# Antibody binding to a flavodoxin-like protein

The target was a flavodoxin-like domain-containing protein from Oryzihumus.

Target sequence: MEAVIIYESLFGNTHAVAEAIAEGVRHADQHARVRLVRAGEAEAADSAAVDLLIVGGPTHVLRMSSERTRQSGLAGEEKKAESHGQHLDLEPGAEGPGLREWFASLAKVGAGHRAAAFDTRLGSHLAGGAAHGIARKLRHHGYELVAPPQGFVVEGTEGPLTKGERARAQAWGASLVPAPAHTQV

Starting antibody Fv, with each chain numbered sequentially: VH: EVQLVESGGDLVKPGGSLKLSCAASGFTVSEYLMSWVRQTPDKRLEWVATISEGEGYTYYPDTVKGRFTISRDNAKNTLYLQMSSLKSEDTAMYYCTRDLDYDPYDDDDMEYWGQGTSVTVSS VL: NIMMTQSPSSLAVSAGEKVTMNCKSSQSFDPKDLYGSTIAWYQQKPGQSPKLLIYWLSTRASGVPDRFTGSGSGTDFTLTISSVQTEDLAVYYCHQLTIDATWTFGGGTKLEIK

Folding the sequences together gives this model.
């Protein structure tokens, strides 16, 4: 099967979750081709003609990120790093366009297009998260969600992922793979 | 078009119970973070309850915790507030809200408030 | 328990004048802290439900005129109307949403036009 993970990540946490999800998909389907594409670098062809579109991003105050919240978060972490005499390690393209901008350019699709949504979040905050907004945008573009939106917990703004979350992301990725073809005899 | 219509407000005695409803149209209520906010006679706004998307985790301020229960019926696309052990300080206009961030790239992510339903707790 | 205190409780100005309203939080927060909280302002005209005016400290909601400006840091936040119009007659509320989905409103500032 062909899958693509479109993701947004400022400090590497969402990227790490995306890698674990991809590993889970590949483990569950030996013939799976899984591409990871940063939202700010995604082209229309990246989501075209895929069997499964997986989309994920960080949670900013219960919501998907925006240009303003991305710039504000980067400025805050730079100030903390400077006060401790350290350099801030950013993902490539962290300051660029994110998922909201990518969704604005995403074409609507007809029936039979499958997707899944995930986020990274601080603490066990279940009263919202970027994954719910991502899932709504996917449905409004015509995608069928194959699983409930899924959150993964980080220990702080720069991470790391909470213990066990990488394994949980891998298991979740594997769960997105449909039953083997032998069910169609 | 998004609409939120509250109902069920009434005059009740202290210690009584009341169930408010919020009928939603134009969107799927389980896809959004939904809240109840009340406005007391002195015009103060007070958050009362929130239910999360999907699995529906619930949150309450200490002032109503244990007395109020937010819930929803996804088949009817309706949000509820079950109130019990009512006190005079619960007298207010109760608003149902679809509590989302403004997003200039997607009109569906706008915040909406209903017109409210009036609750009076009096002897 | 975060408390939001607004001042003044009411004011009256002539159309065209500049107005500033203040909101003070009982706990300091950095508006750049994406995982902590955010500040919003609501406008409630007579007989209407509240409407979102400003969110994320300084971003105007759709359809809000550019005469409305939100700003602040630490514990102190302001809403400024650069040239008040007659349709701005309303009560204005500041509001804080925290990561644990706690909503806290200020007591409101009533704006009247002379």
């Amino acid at each position: 099967m062909e899958a693509v993970i479109i993701y947004e990540s400022l400090f590497g946490n969402t990227h790490a979750v995306a890698e674990a999800i991809a590993e889970g998909v590949r483990h569950a389907d030996q013939h799976a081709r899984v591409r990871l594409v940063r939202a700010g670098e995604a082209e229309a062809a990246d989501s075209a003609a895929v069997d499964l579109l997986i989309v994920g991003g960080p949670t900013h105050v219960l919501r998907m990120s925006s240009e303003r919240t991305r710039q504000s978060g980067l400025a805050g972490e730079e100030k903390k790093a400077e006060s401790h005499g350290q350099h801030l390690d950013l993902e490539p393209g962290a300051e660029g366009p994110g998922l909201r901008e990518w969704f604005a350019s995403l074409a609507k699709v007809g029936a039979g297009h499958r997707a899944a949504a995930f986020d990274t979040r601080l603490g066990s905050h279940l009263a919202g998260g970027a994954a719910h907004g991502i899932a709504r945008k996917l449905r409004h573009h015509g995608y069928e969600l194959v699983a409930p939106p899924q959150g993964f917990v980080v220990e702080g703004t720069e991470g790391p992922l909470t213990k066990g979350e990488r394994a949980r992301a891998q298991a979740w990725g594997a769960s997105l793979v449909p039953a083997p073809a032998h069910t169609q005899v | 078009e998004v609409q939120l219509v509250e109902s069920g407000g009434d005059l009740v005695k202290p210690g009584g119970s009341l169930k408010l409803s919020c009928a939603a149209s134009g969107f799927t209520v389980s896809e959004y973070l939904m809240s109840w906010v009340r406005q007391t006679p002195d015009k103060r706004l007070e958050w009362v309850a929130t239910i999360s998307e999907g699995e529906g985790y619930t949150y309450y301020p200490d002032t109503v915790k244990g007395r109020f229960t937010i819930s929803r019926d996804n088949a009817k696309n309706t949000l509820y507030l079950q109130m019990s052990s009512l006190k005079s300080e619960d007298t207010a206009m109760y608003y149902c809200t679809r509590d989302l961030d403004y997003d200039p790239y997607d009109d569906d992510d706008m915040e909406y408030w209903g017109q409210g339903t009036s609750v009076t707790v009096s002897s | 328990n975060i408390m939001m205190t607004q001042s003044p409780s009411s004011l009256a100005v002539s159309a065209g004048e500049k107005v500033t309203m203040n909101c003070k939080s009982s706990q300091s927060f950095d508006p750049k802290d994406l995982y902590g909280s955010t500040i919003a302002w609501y406008q409630q005209k007579p007989g209407q439900s509240p409407k979102l005016l400003i969110y994320w400290l300084s971003t105007r909601a759709s359809g809000v005129p550019d005469r409305f400006t939100g700003s602040g840091s630490g514990t102190d936040f302001t809403l400024t109307i650069s040239s008040v119009q007659t349709e701005d007659l309303a009560v204005y509320y500041c509001h804080q949403l925290t990561i644990d989905a706690t909503w806290t409103f200020g007591g409101g500032t009533k704006l009247e036009i002379k």

All structures and binding outcomes here were computed predictions, not measurements.

## 1. Heavy G54->R/Y57->W

Against the starting design, our baseline, heavy G54->R/Y57->W was computed to be strongly negative for binding. These CDR-H2 positions had only grazed target H132 and L126, respectively. The candidate had no reliable pose, so crowding by the larger side chains was only a possibility.

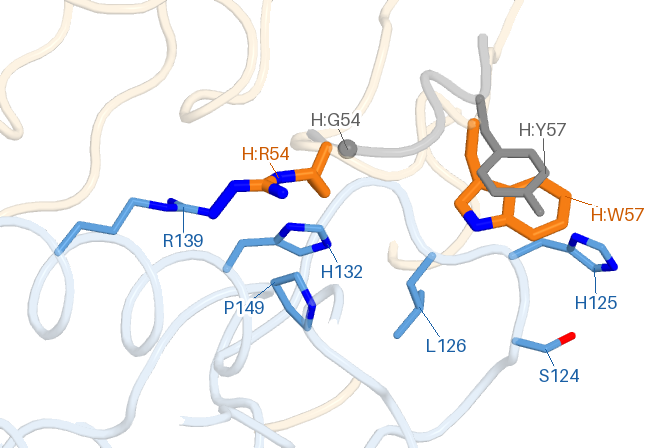
Heavy G54->R/Y57->W near target L126 and H132, with old side chains gray, new ones orange and target residues blue. Throughout, dashed lines are the polar contacts of just the one model drawn; the text goes by what most predictions agree on, which may be fewer bonds.

## 2. Heavy L33->F/D109->Y

The heavy L33->F/D109->Y candidate was predicted to bind far less strongly than the baseline. Heavy L33 had scarcely reached target L62, but heavy D109 in CDR-H3 had formed salt bridges with target R136 and K137. Neutral tyrosine cannot replace that pairing, a possible cause, although no dependable pose emerged.

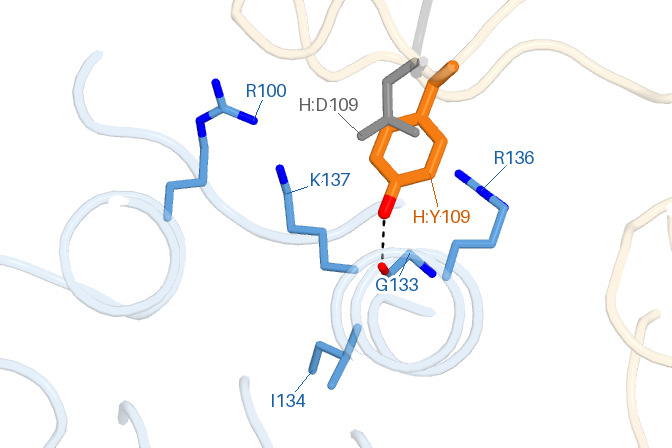
Heavy D109->Y near target R136 and K137.

## 3. Heavy E53->W/light S37->G

For heavy E53->W/light S37->G, the predicted verdict was a severely impaired binder. Heavy E53 had rested against target H132, while light S37 had brushed target V61. Tryptophan adds bulk and glycine loosens a loop, but the model could not place this candidate confidently enough to implicate either.

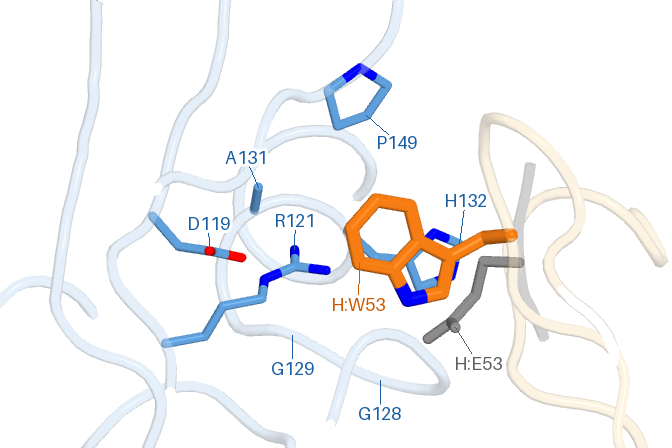
Heavy E53->W near target G128 and H132.

## 4. Heavy Y32->H/light Y35->S

After heavy Y32->H/light Y35->S, the modelled interface was plausibly far less stable. Heavy Y32 had lain against target R136, and light Y35 against target L122 and T157. No trustworthy pose remained; smaller side chains may have covered these surfaces poorly.

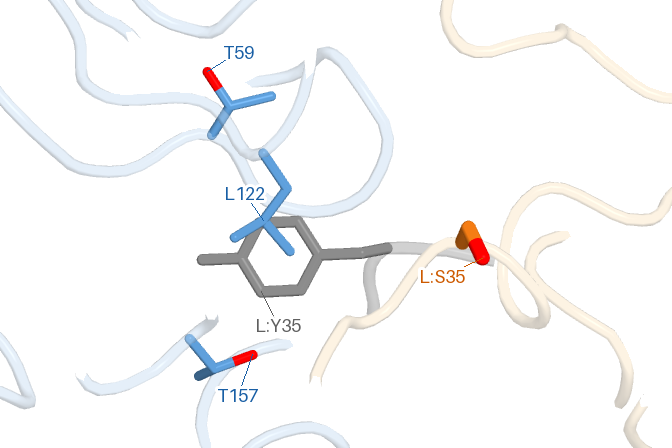
Light Y35->S near target L122 and T157.

## 5. Heavy D99->S/light I99->L

Heavy D99->S/light I99->L probably impaired binding, according to the prediction. Serine gave up the salt bridge from heavy D99 to target R63, and the light-chain leucine contacted target L126 instead of L122 and H125. Light D33 also came close to target E77, a like charge. These electrostatic costs may have outweighed new packing by heavy Y102 and light W56.

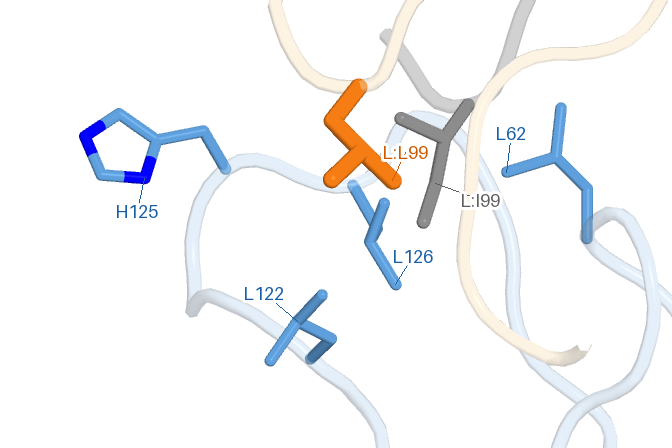
Light I99->L near target L122, H125 and L126.

## 6. Heavy Y105->W/D106->F

What heavy Y105->W/D106->F produced was much weaker predicted binding. In CDR-H3, heavy Y105 had packed against target R100, E101 and A104, and heavy D106 had paired with target K137. Extra bulk or the missing charge could have been responsible, but the pose was too uncertain to tell.

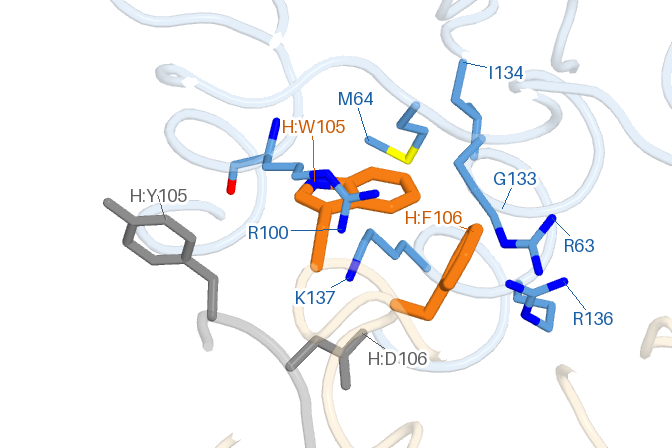
Heavy Y105->W/D106->F laid onto the earlier pose, near target R100 and K137.

## 7. Light K32->Y/S37->M

Light K32->Y/S37->M was computed to be positive for binding. In CDR-L1, light K32 had touched only target S72, whereas tyrosine also covered A75 and G76. A flat ring can lie closely against such small helix residues, which may explain the gain. Light M37 made no lasting target contact, although an indirect contribution remained possible. Both changes entered the baseline.

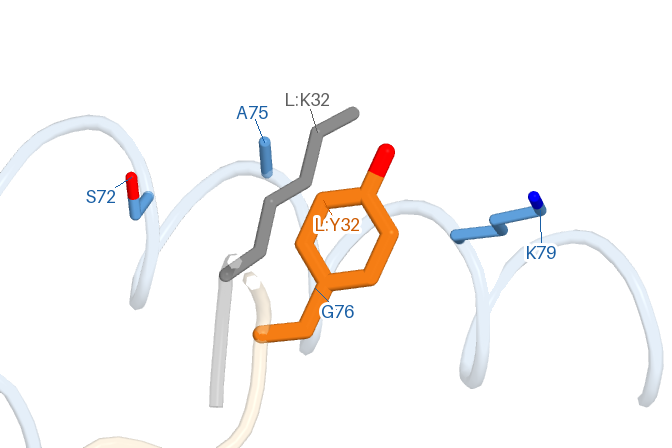
Light K32->Y near target S72, A75 and G76.

## 8. Light W56->Q/I99->H

The light W56->Q/I99->H candidate was predicted to bind about as strongly as the baseline. Light W56 in CDR-L2 had packed against target V61, R68 and T69; glutamine instead made a backbone hydrogen bond with R68. Histidine in CDR-L3 lost the isoleucine's contacts with target L122 and H125, only skimming L62 and L126. The new bond may have offset lost packing, or that packing mattered little. Neither change was kept.

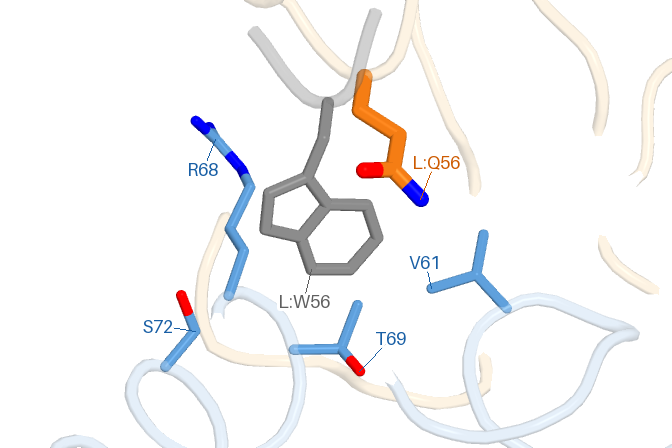
Light W56->Q near target V61, R68 and T69.

## 9. Heavy E53->R/Y59->Q

The computed verdict on heavy E53->R/Y59->Q was a greatly impaired binder. Arginine kept the contact with target H132 and hydrogen-bonded to the A127 backbone, but brought positive charge near target R136. Glutamine lost the hydrogen bond and packing of heavy Y59 with target A127. The pose shifted, and heavy D99 and D101 lost their hold on target R63. Repulsion and loss of the ring were both plausible causes.

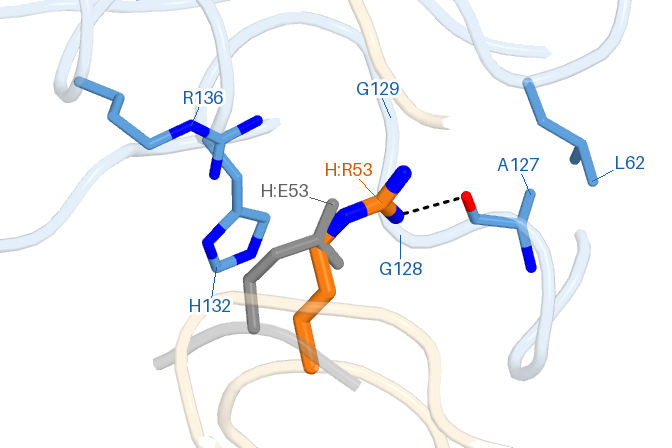
Heavy E53->R near target A127, H132 and R136.

## 10. Heavy Y32->N/D109->K

With heavy Y32->N/D109->K, the predicted interface was plausibly much less stable, and no credible pose was found. Both original residues had engaged target R136, and lysine reversed a charge that had also complemented target K137. This echoed candidates 2 and 4, although neither position was ever changed alone.

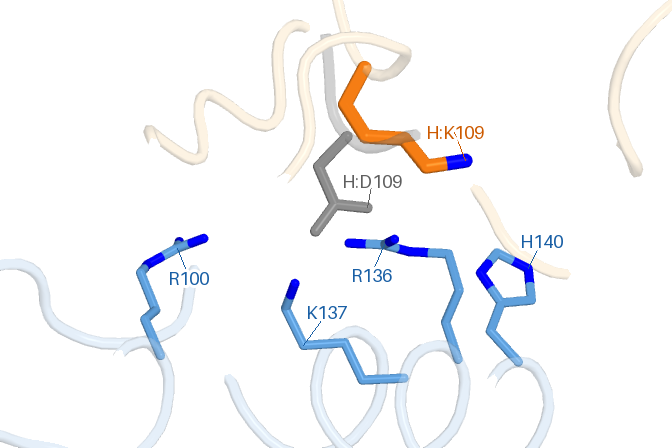
Heavy D109->K near target R136 and K137.

## 11. Heavy L100->Y/light T59->F

Heavy L100->Y/light T59->F probably improved binding greatly, as modelled. Heavy Y100 in CDR-H3 retained the backbone hydrogen bond with target R63 and added packing against it. Light F59 in CDR-L2 traded threonine's hydrogen bond to target R68 for packing. Aromatic rings suit arginine's flat, charged group, so either or both could have helped.

Elsewhere, heavy Y59 gained a hydrogen bond to the target H125 backbone and light I99 reached target L126. Heavy D109 gained packing against target R136 but lost its salt bridge to K137, suggesting that this particular bridge was dispensable. Both changes joined the baseline.

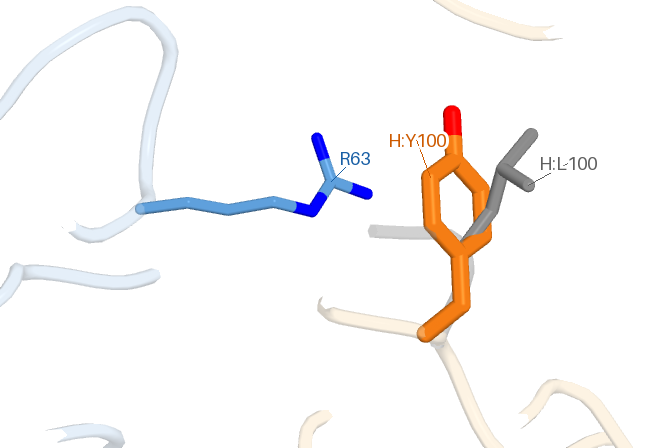
Heavy L100->Y beside target R63.

## 12. Heavy Y57->D/Y105->F

Heavy Y57->D/Y105->F produced weaker predicted binding. Aspartate lost the marginal contact of heavy Y57 with target S124, while phenylalanine preserved packing against target R100, E101 and A104. Heavy Y100 stopped packing against target R63, but polar contacts appeared elsewhere, so the contacts gave no clear explanation.

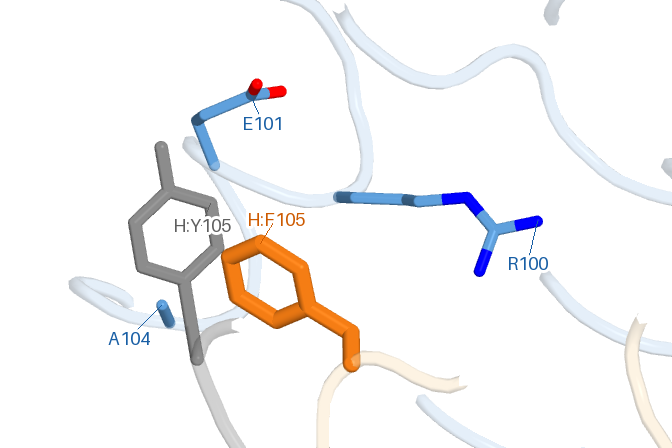
Heavy Y105->F near target R100, E101 and A104, with the old binder laid onto the new pose.

## 13. Light Y32->F/T38->H

Relative to the baseline, light Y32->F/T38->H was computed to be negative for binding. Phenylalanine still covered target S72, A75 and G76, and histidine, like threonine, met target V61. The unchanged contacts did not explain the decline, leaving the lost hydroxyl and the bulkier histidine both suspect.

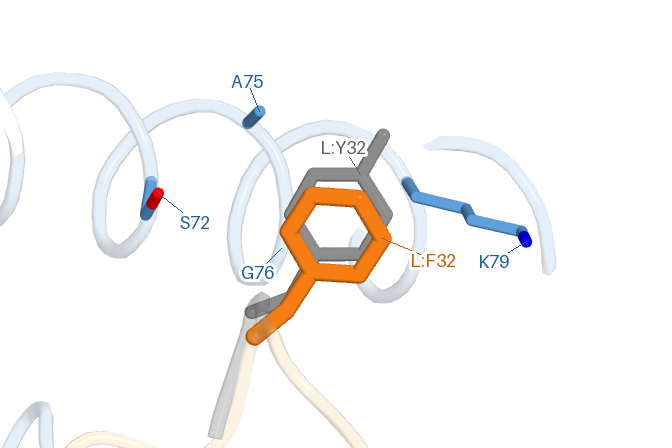
Light Y32->F near target S72, A75 and G76.

## 14. Heavy Y102->R/D103->F

The heavy Y102->R/D103->F candidate was predicted to bind less strongly. Heavy Y102 had made a backbone hydrogen bond with target R100, and heavy D103 salt bridges with R100 and K137. Arginine now lay against target V61 and the like-charged R63, while phenylalanine moved to target S66, R68 and T69. Heavy Y100 also lost its hold on R63. A less acidic CDR-H3 probably suited this basic surface poorly.

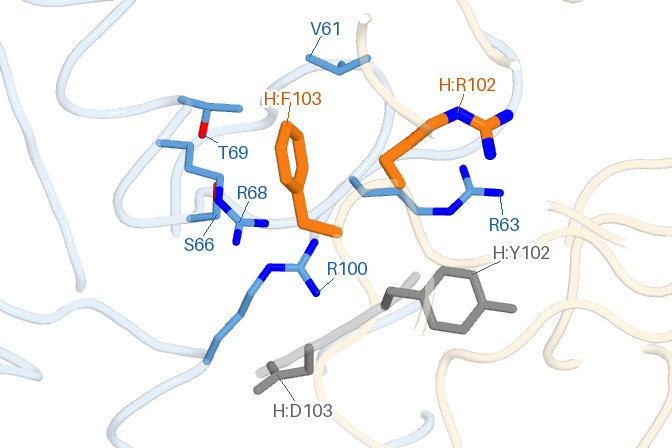
Heavy Y102->R/D103->F near target R63, R68 and R100, with the old binder laid onto the new pose.

## 15. Light L34->S/Y35->V

For light L34->S/Y35->V, the predicted verdict was an impaired binder. Light L34 had packed against target H60, T69 and G73 and shared a backbone hydrogen bond with V61; serine merely grazed S72. Valine made no steady contact where light Y35 had covered target L122 and T157. As in candidate 4, shrinking CDR-L1 side chains may have cost useful packing.

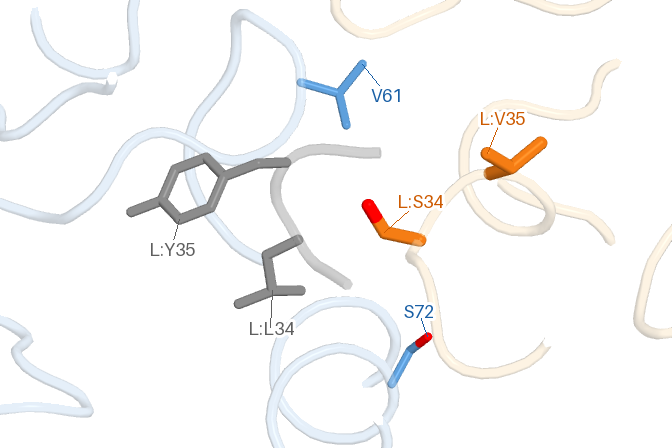
Light L34->S/Y35->V near target V61 and S72, with the old binder laid onto the new pose.

## 16. Heavy Y59->E/light T98->A

After heavy Y59->E/light T98->A, the modelled interface was plausibly less stable. Heavy Y59 had hydrogen-bonded to the target H125 and A127 backbones and packed against A127; glutamate held no steady contact. Light position 98 remained marginal to target L62. Together with candidate 9, this suggested that tyrosine's reach and ring mattered.

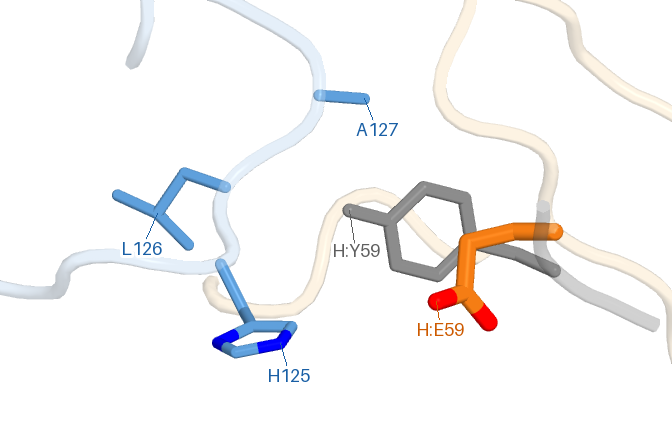
Heavy Y59->E near target H125, L126 and A127.

## What the target favored

The best design was candidate 11, carrying heavy L100->Y and light K32->Y/S37->M/T59->F. It had a confidently modelled interface and far better predicted binding than the start.

Final sequences: VH: EVQLVESGGDLVKPGGSLKLSCAASGFTVSEYLMSWVRQTPDKRLEWVATISEGEGYTYYPDTVKGRFTISRDNAKNTLYLQMSSLKSEDTAMYYCTRDYDYDPYDDDDMEYWGQGTSVTVSS VL: NIMMTQSPSSLAVSAGEKVTMNCKSSQSFDPYDLYGMTIAWYQQKPGQSPKLLIYWLSFRASGVPDRFTGSGSGTDFTLTISSVQTEDLAVYYCHQLTIDATWTFGGGTKLEIK

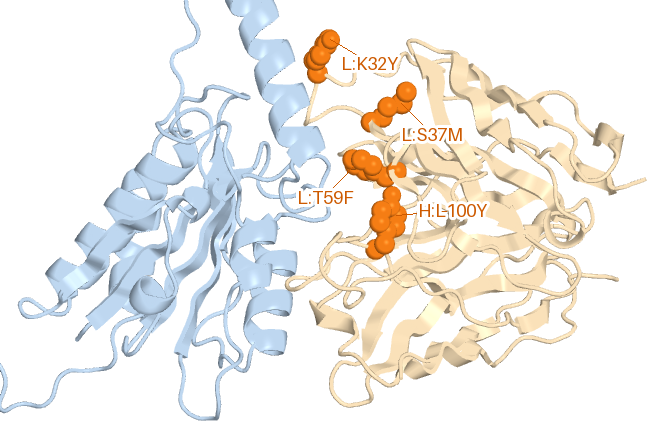
The final complex, with target pale blue, binder pale orange and side chains differing from the start as orange spheres.

Because changes came in pairs, individual preferences remained inferences. The predictions favored acidic side chains facing the target's basic surface: heavy D99 at R63, D101 and D103 at R100, D103 and D106 at K137, D109 at R136, and E31 at R139. They also favored aromatic rings against target arginines, with heavy Y100 at R63, Y32 at R136, Y105 at R100, and light F59 at R68.

Around the uncharged surfaces, they favored light Y32 over target S72, A75 and G76, hydrophobic light L34 beside H60, T69 and G73, light Y35 against L122 and T157, and heavy Y59 bonding to the H125 and A127 backbones.

The predictions argued against removing CDR-H3 acids, placing positive charge near target R63 or R136, shrinking light L34 and Y35, or adding bulk around heavy positions 53 to 57.